# Side-chain changes in a nanobody against a HEAT repeat protein

The target is a bacterial HEAT repeat domain-containing protein, or possibly one domain of it. The modelled binding site lies mostly on helices and mixes charged residues with hydrophobic patches.

Target sequence: MYMSSLEERRARRNEIKLVTAALYEAKVKNEEILRVLMKVCEADREEATSAFQNEKFMLHPCRELYQYLILEKGFEEHDADVFVHTKAVRALADNKELSELSPAKMFDTINKAKK

Starting nanobody sequence: EVQLVESGGGVVQPGRSLRLSCAASGFSVSFSEMHWVRQAPGKGLEWIGQINFFGGKQYNPSLKSLVTISRDDSTNTLYLQMNSLRAEDTAIYYCAKSSSFGRRPSDIEGFDYWGKGTLVTVSS

Predicted structure:
Amino acid sequence: MYMSSLEERRARRNEIKLVTAALYEAKVKNEEILRVLMKVCEADREEATSAFQNEKFMLHPCRELYQYLILEKGFEEHDADVFVHTKAVRALADNKELSELSPAKMFDTINKAKK
Amino acid sequence: EVQLVESGGGVVQPGRSLRLSCAASGFSVSFSEMHWVRQAPGKGLEWIGQINFFGGKQYNPSLKSLVTISRDDSTNTLYLQMNSLRAEDTAIYYCAKSSSFGRRPSDIEGFDYWGKGTLVTVSS
Repeated sequence: MYMSSLEERRARRNEIKLVTAALYEAKVKNEEILRVLMKVCEADREEATSAFQNEKFMLHPCRELYQYLILEKGFEEHDADVFVHTKAVRALADNKELSELSPAKMFDTINKAKK
Repeated sequence: EVQLVESGGGVVQPGRSLRLSCAASGFSVSFSEMHWVRQAPGKGLEWIGQINFFGGKQYNPSLKSLVTISRDDSTNTLYLQMNSLRAEDTAIYYCAKSSSFGRRPSDIEGFDYWGKGTLVTVSS
């Protein structure tokens, strides 16, 4: 059975996301992450840049925050998911620089930004 | 609740352009990874492209020169601009939201919410 182009595209996107996350976690320099994505995953520069930006400014900080909420603040998984996918995503999209904070500081900042 | 409603489909002549809309509610398109997908009669689902959290765009290479994805934060609407339409572009067009964070990178592979689609027929 021929797999749909959607399934093939999903697999490729997940591969690029996983490689980006692994390299970022290993503290590989930004320029090297892009180079490896372009050479090994055959991403063009725009695709590699987008994957890196998504990881650095959204996905990685959200994963770190999720773990912090569970392990340090006692959140249940559902409550941590809700917080991350509603409040944290909004805050990071509005201000990418929040991604530079520790999870604790990020949590405090997001909670205090209530309007 | 998350809802996606596509519109703008209809019958168009070959060579014409068409812009589809996806009105979203219950979340912000600007803070989500959004996709366009289509299904031609008797065919499988075909990914058209995506727009990510920070406005980065990716397209199916076979469609890249023909389509443009955009969004409007003030109306919470995702758009698909299609140019130089051909008979093979006849399909039901869907928008989809895919965002899954907080645990693993591989948790992002699914589309969590879909619209019901809008039919585009390219016919002379």

Every structure and outcome here is a prediction, and none rests on a binding measurement. Residues are numbered sequentially along each chain, not by an antibody scheme.

The starting binder meets the target through its three CDR loops and part of its framework. Each mutant is made from and compared with the baseline, the best design so far.

## 1. F101Y+G102S

What happens when neighboring CDR3 positions each gain a hydroxyl group?

Result: The mutant is expected to be a stronger binder and becomes the baseline. F101 lies against target M58, L59, C62, H85 and V89, whereas Y101 shifts to C62, R63, V84 and H85. Position 102 only grazes target R63, before and after. This comparison alone cannot assign credit to either change.

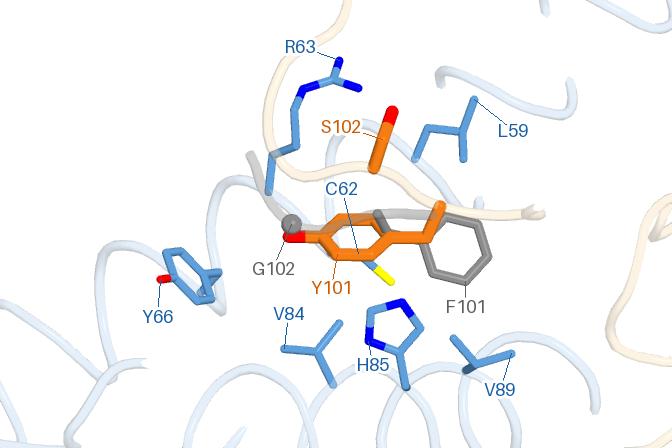
F101Y+G102S, with old side chains in gray, new ones in orange and target residues, including C62, R63 and H85, in blue. In every panel, a dashed line is a polar contact in that particular model; a bond that most other predictions lack is treated as absent in the text.

## 2. S100L

How does leucine fare in place of this small CDR3 serine?

Result: The calculation strongly disfavors it. S100 makes only marginal contact with target L59, and the mutant has no reliable modelled placement. There may be too little room for leucine.

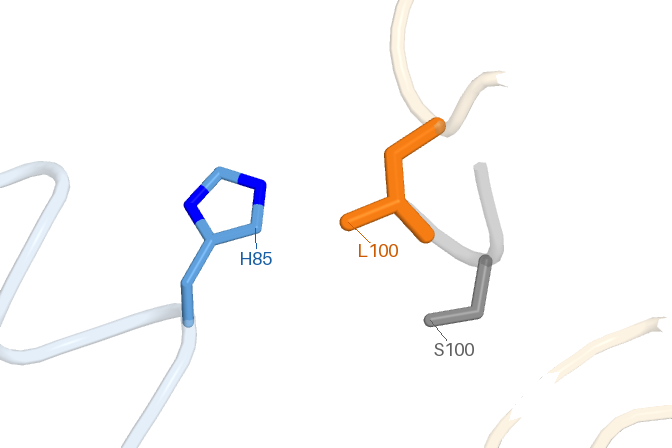
S100L overlaid on the baseline pose, near target H85.

## 3. F54Y

What does adding a hydroxyl to this CDR2 ring do?

Result: A much weaker binder is expected. F54 rests against target F57, M58 and K96, while the mutant cannot be placed with confidence. Burying a polar group in this largely greasy patch may be costly.

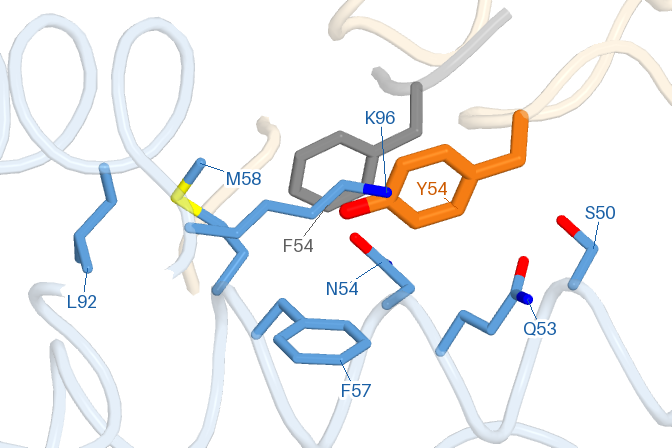
F54Y among target residues including F57, M58, L92 and K96.

## 4. S102G

What follows if CDR3 position 102 returns to glycine while Y101 stays?

Result: The reversal is disfavored by the calculation, so serine contributes in this setting. Either residue scarcely reaches the target, but with glycine, binder Y101 loses its packing against target C62 and R63. Serine may steady the loop that presents the ring.

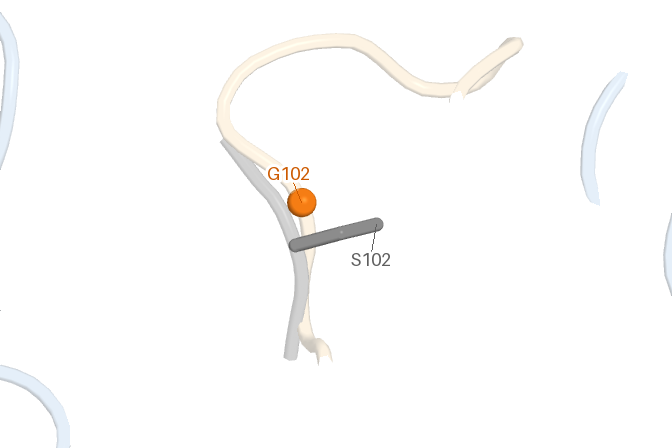
S102G, with no target residue near enough to draw.

## 5. E33R

How does the interface respond to a charge reversal in CDR1?

Result: This mutant is expected to be a far weaker binder. In the baseline, E33 forms a salt bridge with target R13. With arginine, no dependable pose emerges, plausibly because it faces the like charges of target R13 and K17.

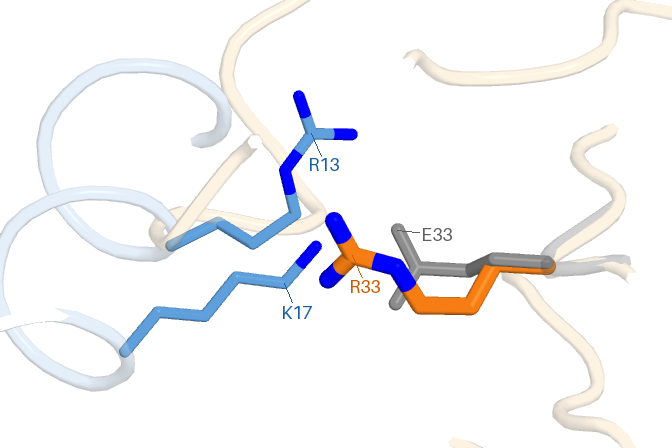
E33R superimposed on the baseline pose, with target R13 and K17.

## 6. F111L

What comes of trading this CDR3 ring for a smaller hydrophobic side chain?

Result: The calculation disfavors the trade. F111 packs against target L6, which leucine hardly reaches. Binder L45 gains a backbone hydrogen bond to L6 and binder K64 a salt bridge to target E46, but these apparently do not compensate.

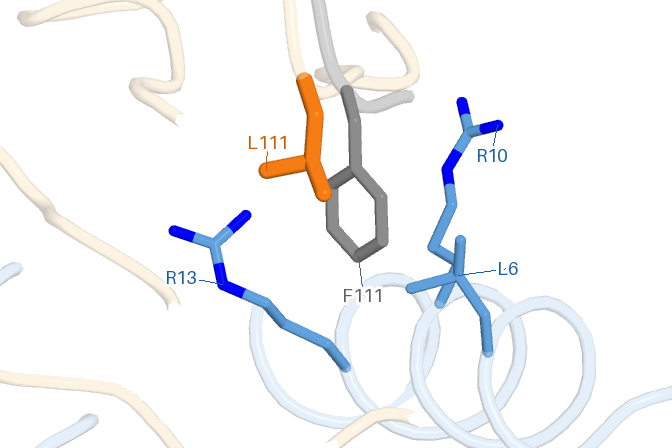
F111L beside target L6, R10 and R13.

## 7. F53K+F54Y

What if the adjacent CDR2 phenylalanines become lysine and tyrosine?

Result: The pair is heavily disfavored by the calculation. Both original rings lean on target M58, and the mutant's placement is uncertain. F54Y alone already carries a large penalty, so the effect of lysine cannot be separated out.

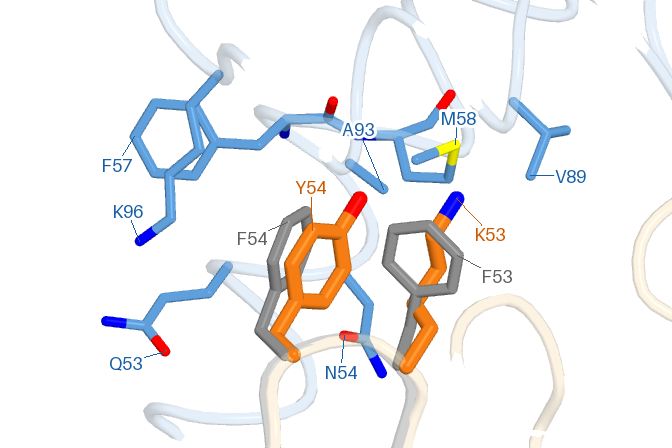
F53K+F54Y laid onto the baseline pose, near target F57, M58 and K96.

## 8. F53I

How does isoleucine compare with phenylalanine at CDR2 position 53?

Result: A weaker binder is expected. Isoleucine keeps the contact with target M58 and adds A93, while binder S102 and D107 gain hydrogen bonds to target K17. These contacts do not explain the decline.

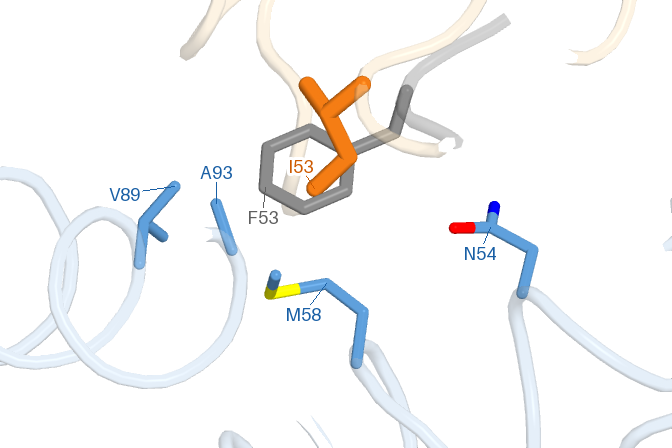
F53I with target N54, M58, V89 and A93.

## 9. S106N

What is the effect of an amide in place of this CDR3 hydroxyl?

Result: The change is disfavored by the calculation. Asparagine packs against target L18, which serine only brushes, and binder N52 gains a hydrogen bond to target N54. The added contacts leave the penalty unexplained.

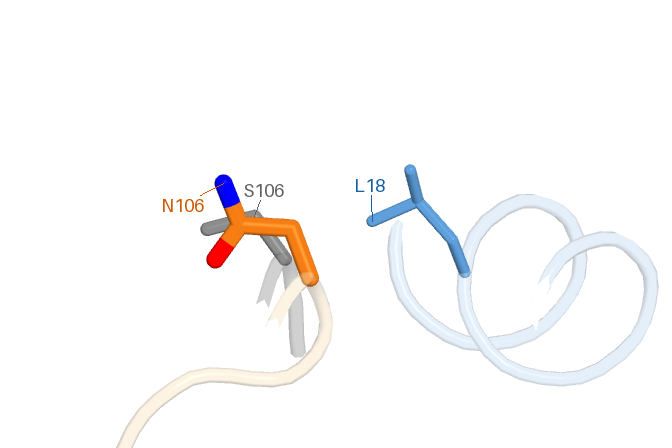
S106N next to target L18.

## 10. R103Q

What happens when this CDR3 arginine becomes neutral glutamine?

Result: The mutant is expected to be a much weaker binder. R103 packs against and hydrogen-bonds to target Y66, and forms salt bridges with target E77 and D81. The mutant yields no trustworthy pose, probably because glutamine lacks the charge and reach for this acidic patch.

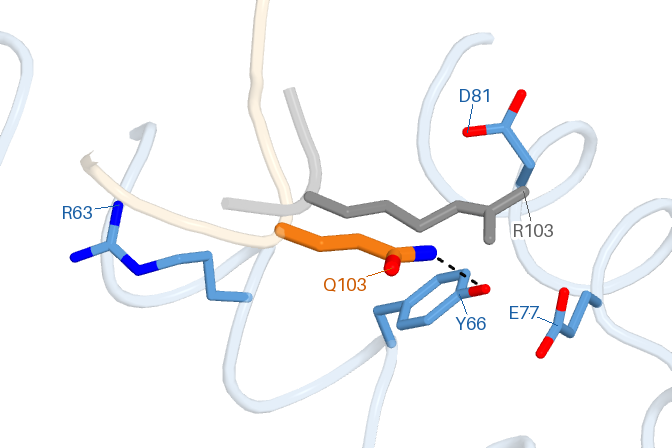
R103Q with target R63, Y66, E77 and D81.

## 11. E33D

Does it matter if the CDR1 acid keeps its charge but is shortened?

Result: The calculation strongly disfavors aspartate. E33 pairs with target R13, whereas the mutant cannot be positioned reliably. Together with E33R, this suggests that both length and negative charge count here.

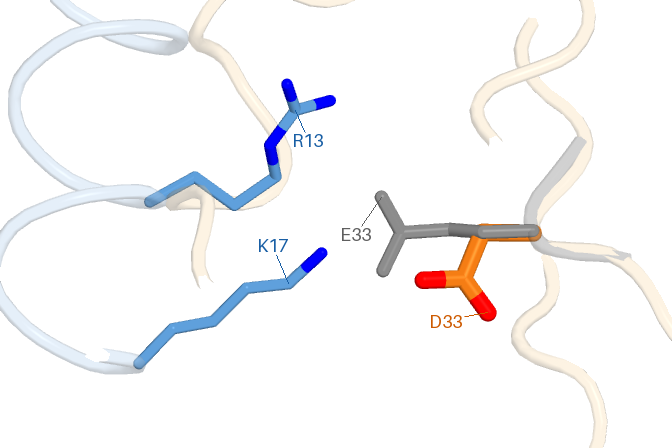
E33D overlaid on the baseline pose, beside target R13 and K17.

## 12. Q58Y

How does an aromatic ring fare in place of this CDR2 glutamine?

Result: It is expected to give a weaker binder. Q58 lies against target E47, while tyrosine spreads over target D44, E46 and E47 and hydrogen-bonds to E47. Covering these acids may cost more in lost hydration than the contacts repay.

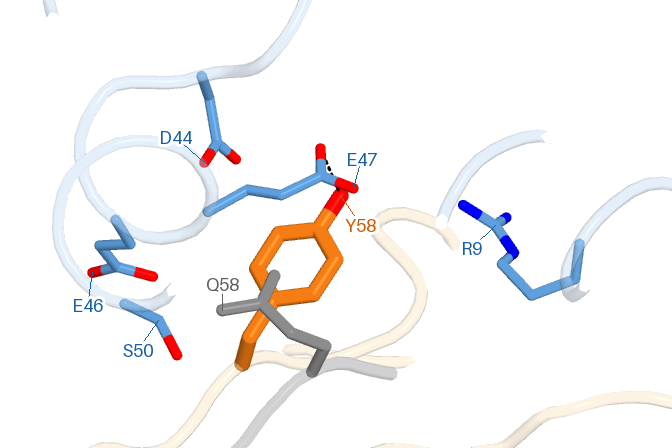
Q58Y near target residues including D44, E46 and E47.

## 13. G110Y

What follows when a CDR3 glycine gives way to tyrosine?

Result: The calculation favors this mutant, making it the new baseline. G110 skims target R10, and tyrosine has no persistent target contact, so the benefit may be indirect. Binder W47 and Q50 now engage target R13, while binder E33 releases it and Q50 leaves target R9. Binder L45 gains a backbone hydrogen bond to target L6.

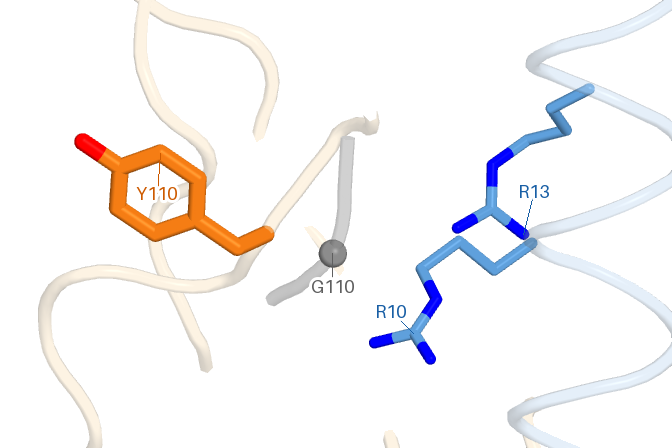
G110Y with target R10 and R13.

## 14. N52S

What does a smaller polar residue do at CDR2 position 52?

Result: A stronger binder is expected, and the change joins the baseline. Serine keeps the hydrogen bond to target S50 but gives up asparagine's packing against target N54. Elsewhere, binder Y101 gains a hydrogen bond to target D81 and loses its packing on R63. The smaller residue may let the binder settle differently.

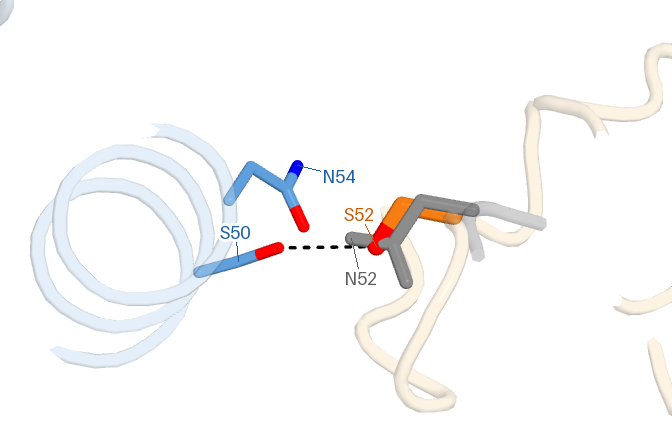
N52S beside target S50 and N54.

## 15. G56L+R104W

What is the effect of leucine in CDR2 together with tryptophan in CDR3?

Result: The combination is strongly disfavored by the calculation. Leucine presses on target S50, which glycine hardly meets, while position 104 stays at the fringe of target R63. Binder S52 loses its hydrogen bond to target S50, and binder E33 its links to target K17 and N54. Crowding by leucine is plausible, but neither change is tested alone.

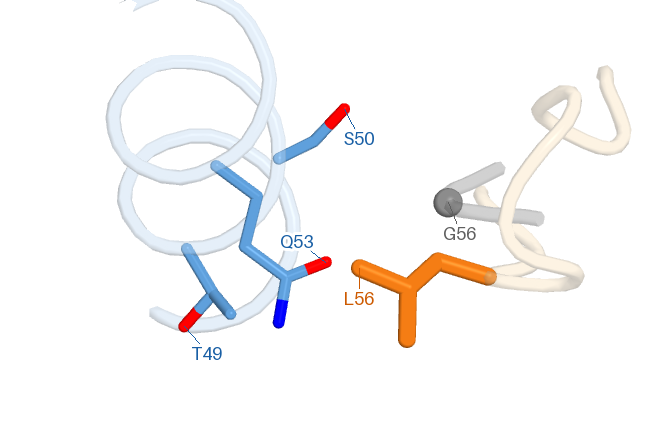
G56L with target T49, S50 and Q53.

## 16. E109Y

How does tyrosine compare with this CDR3 glutamate?

Result: The mutant is expected to be a far weaker binder. E109 lies against target R10 and forms salt bridges with R13 and K17. Tyrosine packs against R13 and K17 and adds a backbone hydrogen bond to target N14. The likely cost is the missing negative charge beside this basic patch.

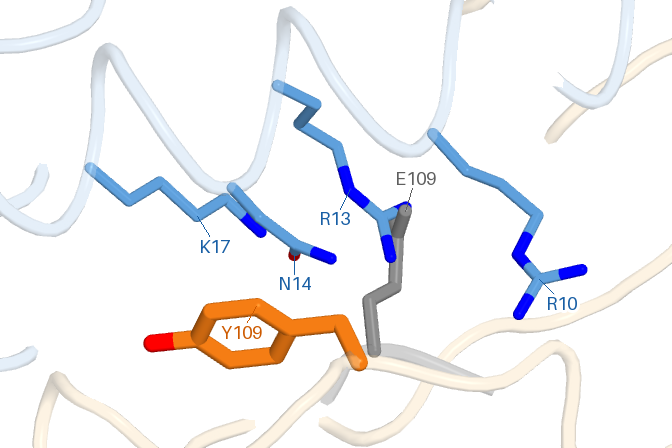
E109Y among target R10, R13, N14 and K17.

## 17. R103G

What if CDR3 position 103 has no side chain at all?

Result: The calculation disfavors this by a wide margin. Arginine's interactions with target Y66, E77 and D81 vanish, leaving a glancing contact with R63. Binder Y101 also loses its hydrogen bond to D81. As with R103Q, a long, positive side chain appears important.

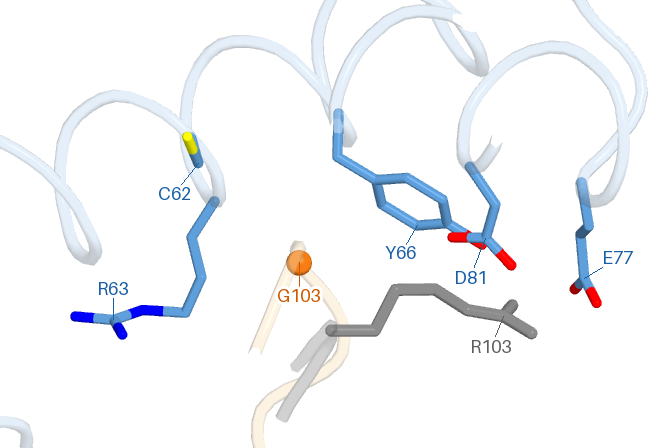
R103G near target residues including Y66, E77 and D81.

## 18. Y101M

What happens when flexible methionine replaces this CDR3 ring?

Result: A much weaker binder is expected. Y101 rests against target C62, V84 and H85 and hydrogen-bonds to D81. Methionine instead takes up the contacts of the starting phenylalanine, including target M58, L59 and V89. Losing the ring and its hydroxyl may outweigh that packing.

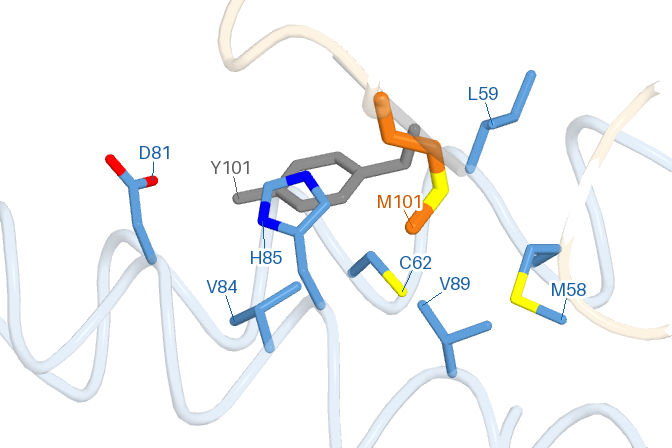
Y101M among target residues including M58, C62, D81 and H85.

## What the predictions favor

The best design overall is mutant 14, carrying N52S+F101Y+G102S+G110Y. It is expected to be a far stronger binder than the start, though its modelled interface is only moderately confident.

Final sequence: EVQLVESGGGVVQPGRSLRLSCAASGFSVSFSEMHWVRQAPGKGLEWIGQISFFGGKQYNPSLKSLVTISRDDSTNTLYLQMNSLRAEDTAIYYCAKSSSYSRRPSDIEYFDYWGKGTLVTVSS

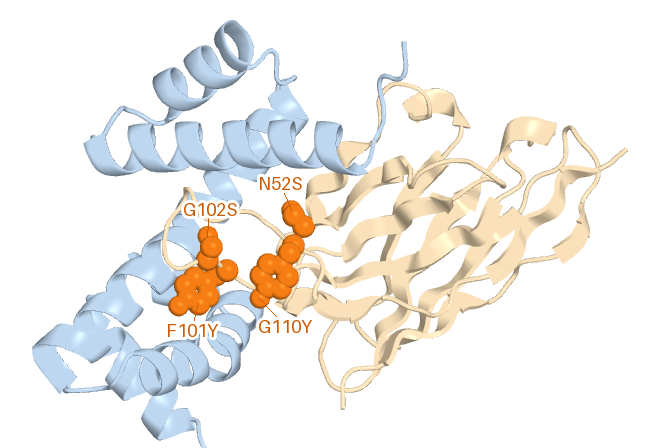
The whole final complex, with the target in pale blue, the binder in pale orange and side chains that differ from the start as orange spheres.

The predictions favor matched charges with enough reach: glutamates at binder positions 33 and 109 for target R13 and K17, and arginine at 103 for target E77 and D81. They also favor aromatic packing, with binder F53 and F54 around target M58, binder F111 on target L6, and binder Y101 against target C62, V84 and H85. In support, the binder does best with serines at 52, 100, 102 and 106, and with tyrosine rather than glycine at 110.

The changes to avoid, by these predictions, are those that remove or reverse the key charges, shorten E33, add a hydroxyl to F54, or swap the interface rings for nonaromatic side chains. Extra bulk at binder positions 58, 100 and 106 is also disfavored, even where it adds contact with the target.